# Substitutions in a minibinder against an actinomycete dehydrogenase

## Sequences and site

Target, an NAD(P)-dependent short-chain alcohol dehydrogenase family protein from Actinomycetes: MPRCPAPPGIGALNAAVEALVRPLAVELAPRRVNAVSPGLVDTPWWNEMPEQDRLDWFTAAEAGLPVGHVSTADEIADAVALLATNPSITGTIVEVDGGARFVQL

Starting binder, 90 residues: QPSEPLALAIRIIPDDDGDDKDETIIIVVADEDSPEALLELVLETLEDVLKKLGIKEVTIEPADPDGKVFRVEIILKNGRQVLILFPAKQ

Computed backbone of the complex, before any changes:
């Protein structure tokens, strides 16, 4: 049985983080406060499942994702690095999920 | 095996060139049910973040006594601080 993927899109955790990020960005100014919300990310963790099941799962996910591919950890890291270095960005959540929050996988 | 949820927060602490205004906090919303899956996401993401940023110093510690949030503090070579928080599920 494949590990159940995390629910895509906006969940209770995302809503809670969004509710915290904006007040914190104001309260902690000039310190910047932002969030990154990944979707499905291809990491070595998935290599523990049977190879065919993993391939089937990733193939189906990629076909359903608007961007047409599963995110890499490097793509998540790009968003983190942008938020870390851009002095004008505060109080926001960057969704790096390939559009998963808008579709059913 | 003890399976406490892992949460990672990364904070980048400014050098003596900058000061209080260069701090930033980043929360990575990791909605993973498995502590091992969360740890892999954290390790892979952090590795790539460190490659993209000029890193002077990194500190990794649990952000709370129960291990519900991990905090990573990074000091960039230009002295800027980045704090990344990984809240654990439940």

In the starting complex, binder strand 1 paired through backbone hydrogen bonds with target R32, N34 and V36. Binder helix 2 lay against target P44 and W45 and along the target helix bearing D74, A77, D78, V80 and A81. All structures and binding outcomes were estimated computationally, and none was measured. Each candidate was built on, and compared with, the best design so far, called the parent sequence.

## The margins of the interface

Carrying R11→K and L76→Y, the binder was predicted to be greatly impaired in binding. Binder R11, in helix 1, had sat near the like charge of target R31, and L76, in strand 3, had no steady target contact. The candidate could not be placed reliably on the target. Lysine kept the positive charge, and the contacts did not explain the loss.

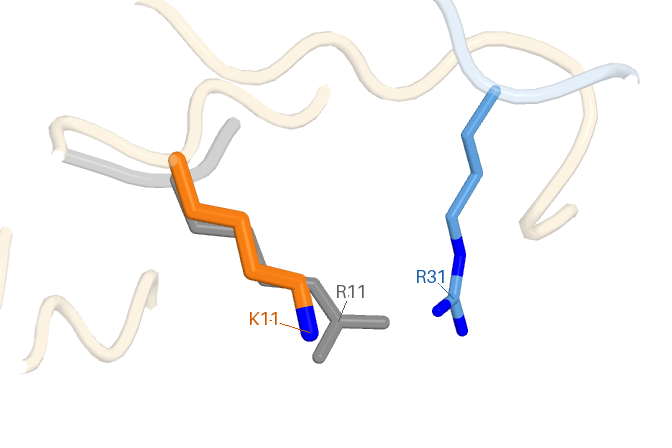
R11→K near target R31, with the old side chain in gray, the new one in orange and target residues in blue. Only one of the repeated predictions is pictured each time, with dashes for its possible hydrogen bonds; the text counts only contacts that most of the models share.

Introducing E44→K and I84→V brought a steep decline in modelled binding. Binder E44, in helix 2, had rested on target P44, and I84, in strand 4, on target V80. No dependable complex emerged. Either the charge reversal or the shortened hydrophobic side chain could have been responsible.

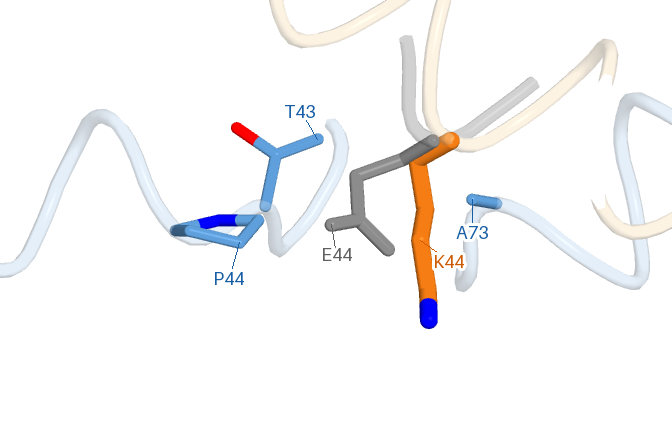
E44→K with target T43, P44 and A73.

R11→Q with T24→W amounted to a major predicted downgrade, again without a credible binding position. Glutamine removed the like charge near target R31, while tryptophan replaced a strand 1 threonine that had touched target R32 and hydrogen-bonded to its backbone. The indole may have been too bulky there, although its effect was not isolated.

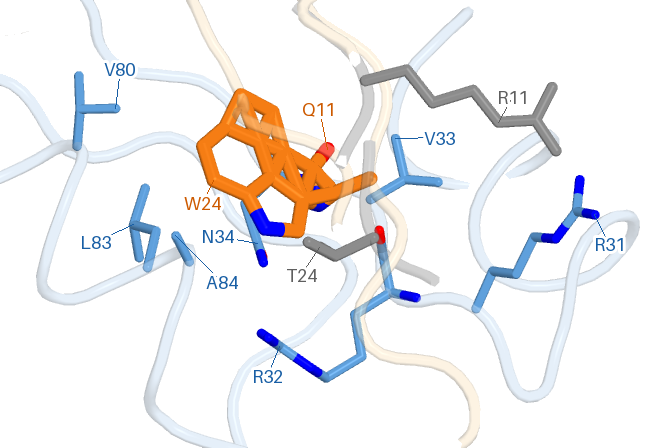
T24→W and R11→Q with target R31, R32, N34 and A84.

## The end of strand 1 and the flanks of helix 2

With V29→A, A37→Q and G54→P, binding was expected to increase greatly over the starting design. Just beyond strand 1, binder A29 kept the backbone bond to target V36 and the contacts with target L13 and V17, but left target S37. Binder I27 newly reached target V17, perhaps because the smaller neighbour let the strand settle. Binder Q37, like the alanine before it, lay on target W45, and loop position 54 had no steady contact in either form. Credit could not be divided, and all three substitutions entered the parent sequence.

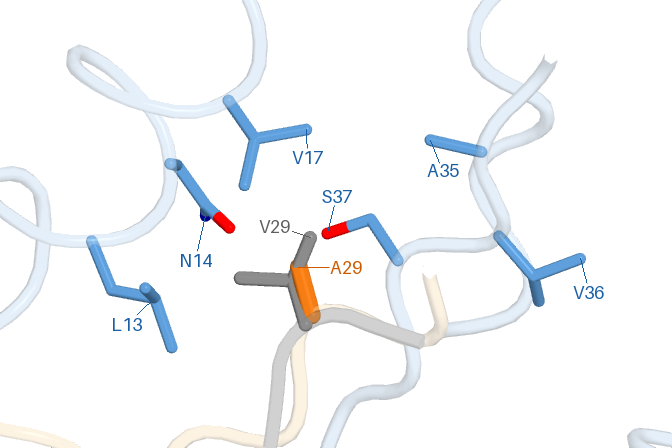
V29→A with target L13, V17, V36 and S37.

After I25→Y and A29→F, predicted binding was about unchanged. Binder Y25 preserved the backbone bonds to target R32 and N34 and the contact with V33, adding one with R31. Binder F29 held target V17 and V36 but lost L13, and binder I27 lost target V17. Backbone pairing apparently tolerated both rings, but they were not carried forward.

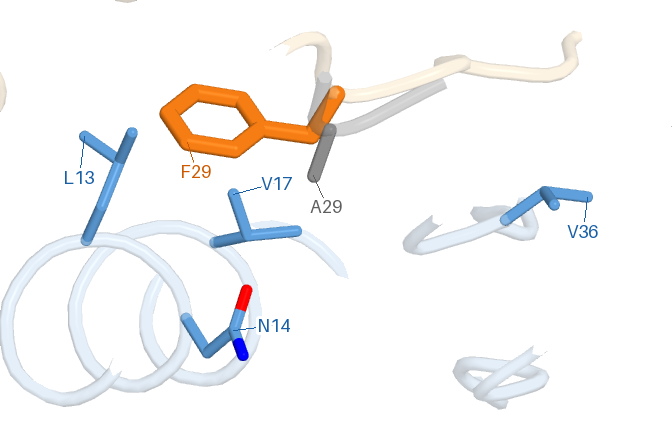
A29→F with target L13, V17 and V36.

The computed affinity of the R11→D, E36→K and L53→Y candidate came out far behind the parent sequence. Binder R11 by then had no steady target contact, E36 only grazed target W45, and L53 rested on target A81. The new complex was too uncertain to interpret. Every replacement of R11 had accompanied such a result, though always with other substitutions, so a structural role for the arginine remained conjecture.

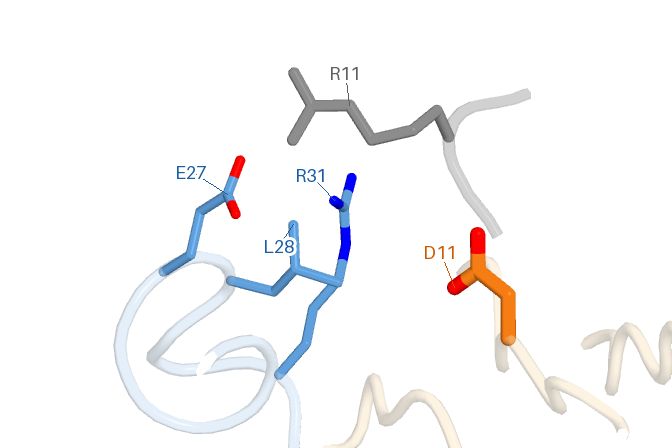
R11→D, laid onto the earlier design's pose, with target E27, L28 and R31.

Carrying D20→G and D48→N, the binder was improved in predicted binding. Binder D48, in helix 2, had hydrogen-bonded to the backbone of target D74 while sitting close to its negative charge. Asparagine stayed against D74 without that bond, and relief of the repulsion plausibly outweighed the loss. Binder loop position 20 had no steady contact before or after, though glycine may have contributed indirectly. Both substitutions joined the parent sequence.

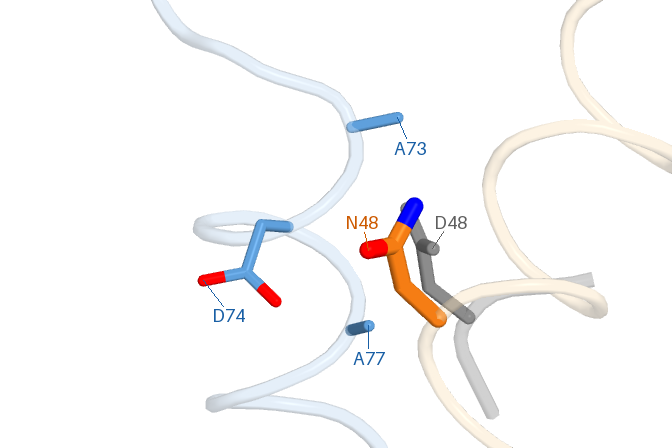
D48→N with target A73, D74 and A77.

## Along the paired strand

Introducing I27→E and E36→W led to a decline in modelled binding. Binder I27 had covered target A35 and made backbone bonds to N34 and V36, whereas glutamate had no steady contact. Binder position 36 still only brushed target W45. The binder shifted, gaining helix 2 contacts but losing those of its T24 with target R32. A charge was probably ill suited to this nonpolar part of the strand.

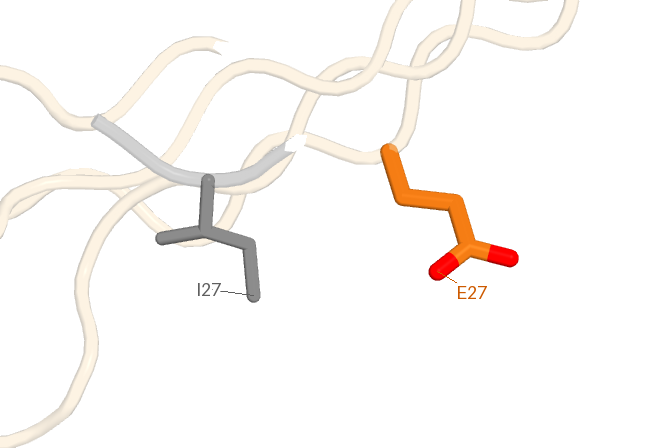
I27→E, with the old binder laid onto the new pose and no target residue close enough to be drawn.

Together, E23→V, A29→G and D31→F were a predicted downgrade. Binder V23 and F31 packed against target R31 and target P8 and G9, respectively, where the acidic originals had made only glancing contact. Binder G29 kept the backbone bond to target V36, and binder D16 gained a salt bridge with target R31. These contacts did not account for the decline, although glycine may have loosened the end of the strand.

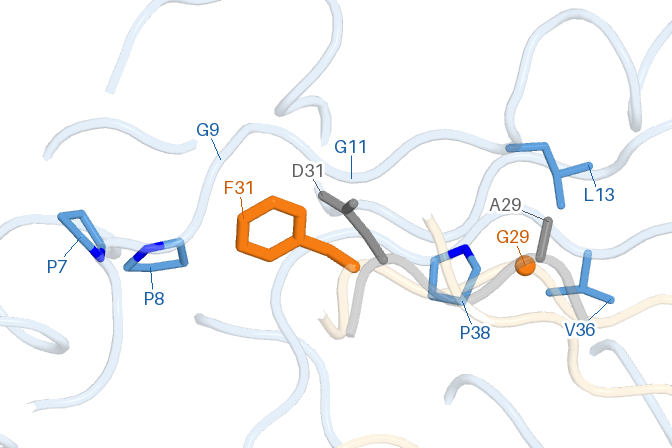
D31→F and A29→G with target P8, G9, L13 and V36.

Once I10→R and V28→K were in place, binding was expected to decrease. In helix 1, binder position 10 exchanged hydrophobic contact with target L24 for a salt bridge to target E27. Binder position 28 left target P38 for V17 and S37 and formed a backbone bond to V36. The binder moved, and its T24 lost target R32 and A84. The new salt bridge apparently did not compensate for the displaced strand.

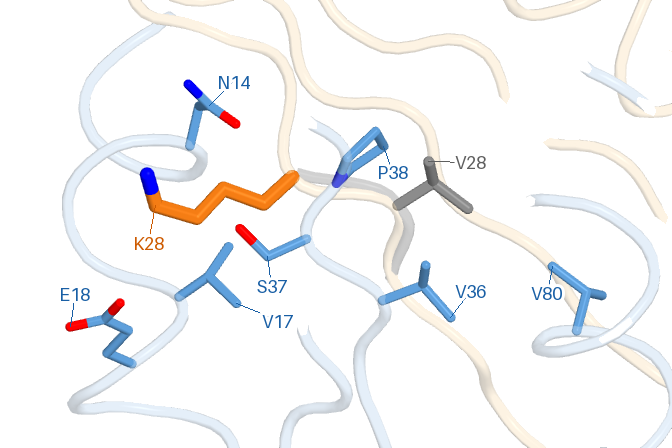
V28→K with target V17, V36, S37 and P38.

After I26→F and L41→F, predicted binding was sharply reduced. Binder I26 had fitted against target V80, L83 and A84, but phenylalanine left this patch and only skimmed target N34. Binder F41 kept target V41 and added P38, while binder T24 lost its bond to target R32 and binder I25 lost target V33. The ring at 26 probably could not occupy the isoleucine's place.

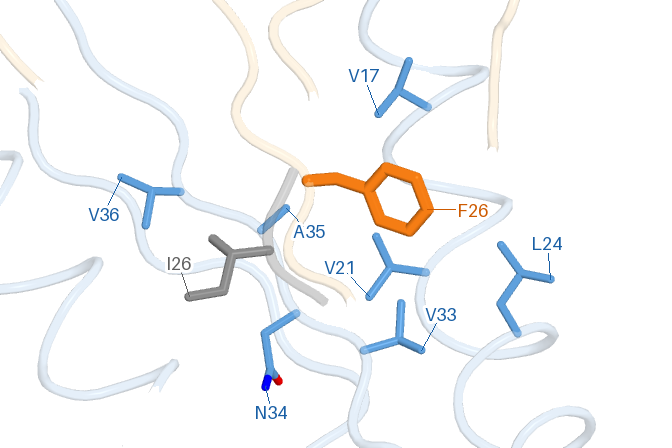
I26→F with target V33, N34, A35 and V36.

The modelled affinity of the I26→L and N48→L candidate fell far short of the parent sequence. Binder L26 retained target V80 and L83 and added N34 and A35, but lost A84. Binder L48 touched target A73 as well as D74, and binder E44 lost target T43. These modest changes explained little of so large a drop. Isoleucine's strand-favoring β-branch may have mattered, as may placing a nonpolar leucine beside an aspartate.

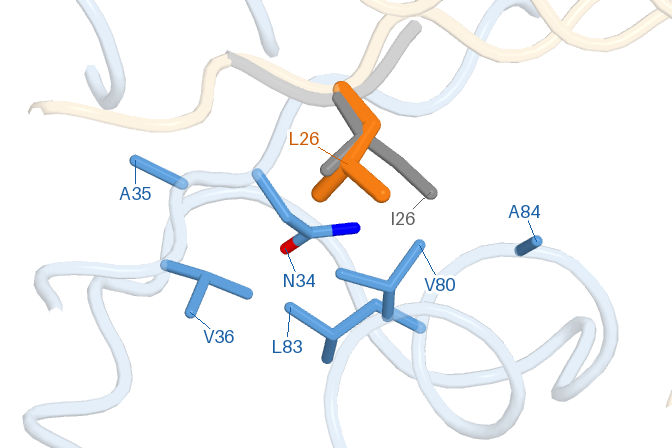
I26→L with target N34, A35, V80, L83 and A84.

Carrying L6→Y and I26→Y, the binder was predicted to be severely impaired. Binder L6 had lain on target A16, V17 and L20, none of which tyrosine held. In a shifted complex, binder Y26 abandoned target V80, L83 and A84 for V17 and A35. It took up backbone bonds to target N34 and V36, while binder I27 lost its bond to V36, suggesting that the strand had slipped out of register.

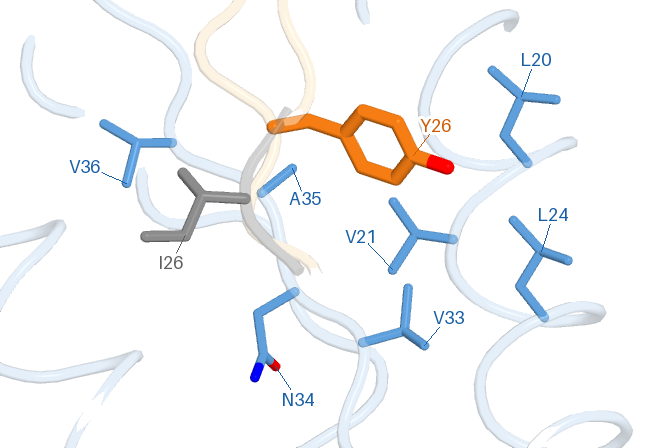
I26→Y, with the old binder laid onto the new pose, beside target V33, N34, A35 and V36.

## Helix 2 and its adjoining loops

Introducing E40→A and V49→L gave an improvement in computed binding. Binder L49 kept the valine's contacts with target A77 and V80 and extended to A81, probably covering this nonpolar face more fully. Binder position 40 went from resting on target W45 to grazing T43 and W45, and binder P2 gained target L20. The two substitutions were not tested separately, and both passed into the parent sequence.

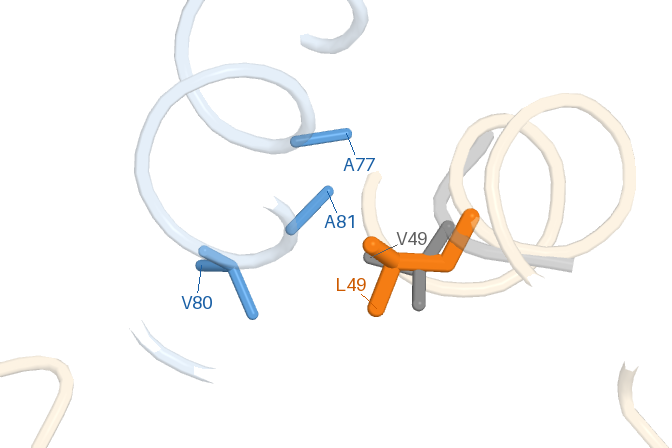
V49→L with target A77, V80 and A81.

The combination of E23→D, A29→V and L53→R was a large predicted downgrade and yielded no trustworthy complex. In the parent sequence, binder E23 had formed a salt bridge with target R31, A29 had touched target V17, and L53 had covered target A81. Valine at 29 had been compatible with the starting complex, so the shortened acid or the charge beside A81 seemed likelier causes.

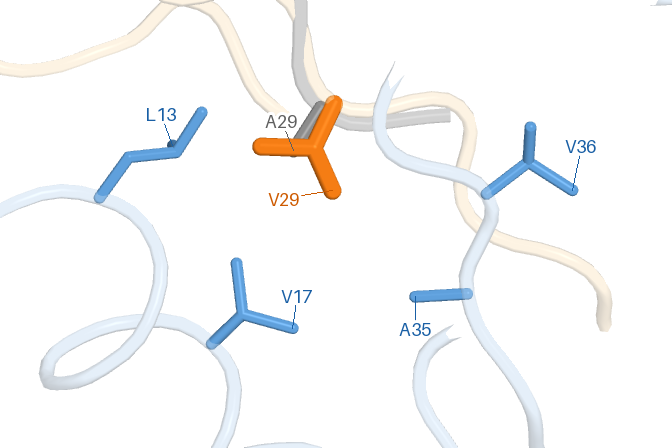
A29→V with target L13, V17, A35 and V36.

With Q37→M and K52→F, binding was expected to decrease. Binder M37 kept target W45 and added P8. Binder F52 still lay against target A77, D78 and A81 and also packed on D74, but could not form the lysine's salt bridges to D74 and D78. Their loss probably outweighed the added packing and a new backbone hydrogen bond from binder D16 to target R31.

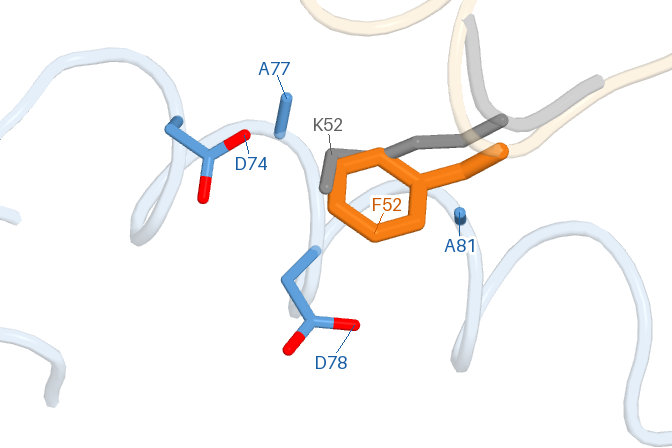
K52→F with target D74, A77, D78 and A81.

## The resulting interface

The best design carried D20→G, V29→A, A37→Q, E40→A, D48→N, V49→L and G54→P. Its interface was modelled with confidence, and it was predicted to bind far better than the starting design.

Final binder: QPSEPLALAIRIIPDDDGDGKDETIIIVAADEDSPEQLLALVLETLENLLKKLPIKEVTIEPADPDGKVFRVEIILKNGRQVLILFPAKQ

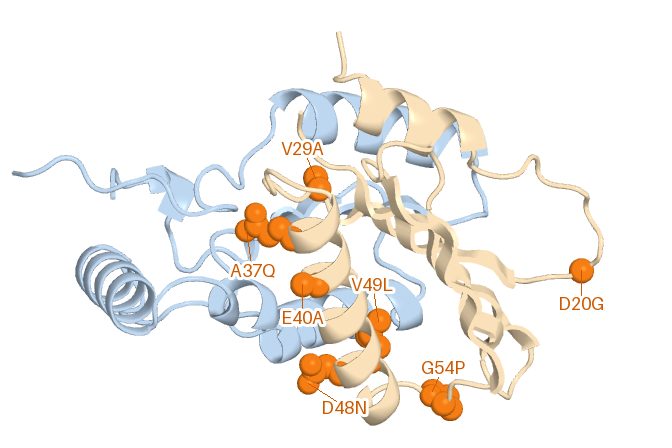
The whole final complex, with the target in pale blue, the binder in pale orange and side chains that differ from the start as orange spheres.

## What the target wants from a binder

Because substitutions were always combined, preferences at single positions remained inferences. The predictions favored a binder strand paired in register with target R32, N34 and V36, with threonine at 24 and aliphatic side chains at 26 to 28. Isoleucine at 26, against target V80, L83 and A84, stood out, since every candidate replacing it fared far worse. Binder positions 25 and 29 were more permissive, while L6 and I10 supplied aliphatic contacts with the target helix bearing V17, L20 and L24.

Around binder helix 2, the predictions favored leucines at 49 and 53 over the nonpolar face containing target A81, a neutral polar residue at 48 beside target D74, and lysine at 52 bridging target D74 and D78. They weighed against charges on the nonpolar contacts, aromatic rings at binder positions 6, 24 and 26, and trading the salt bridges of K52 for additional packing.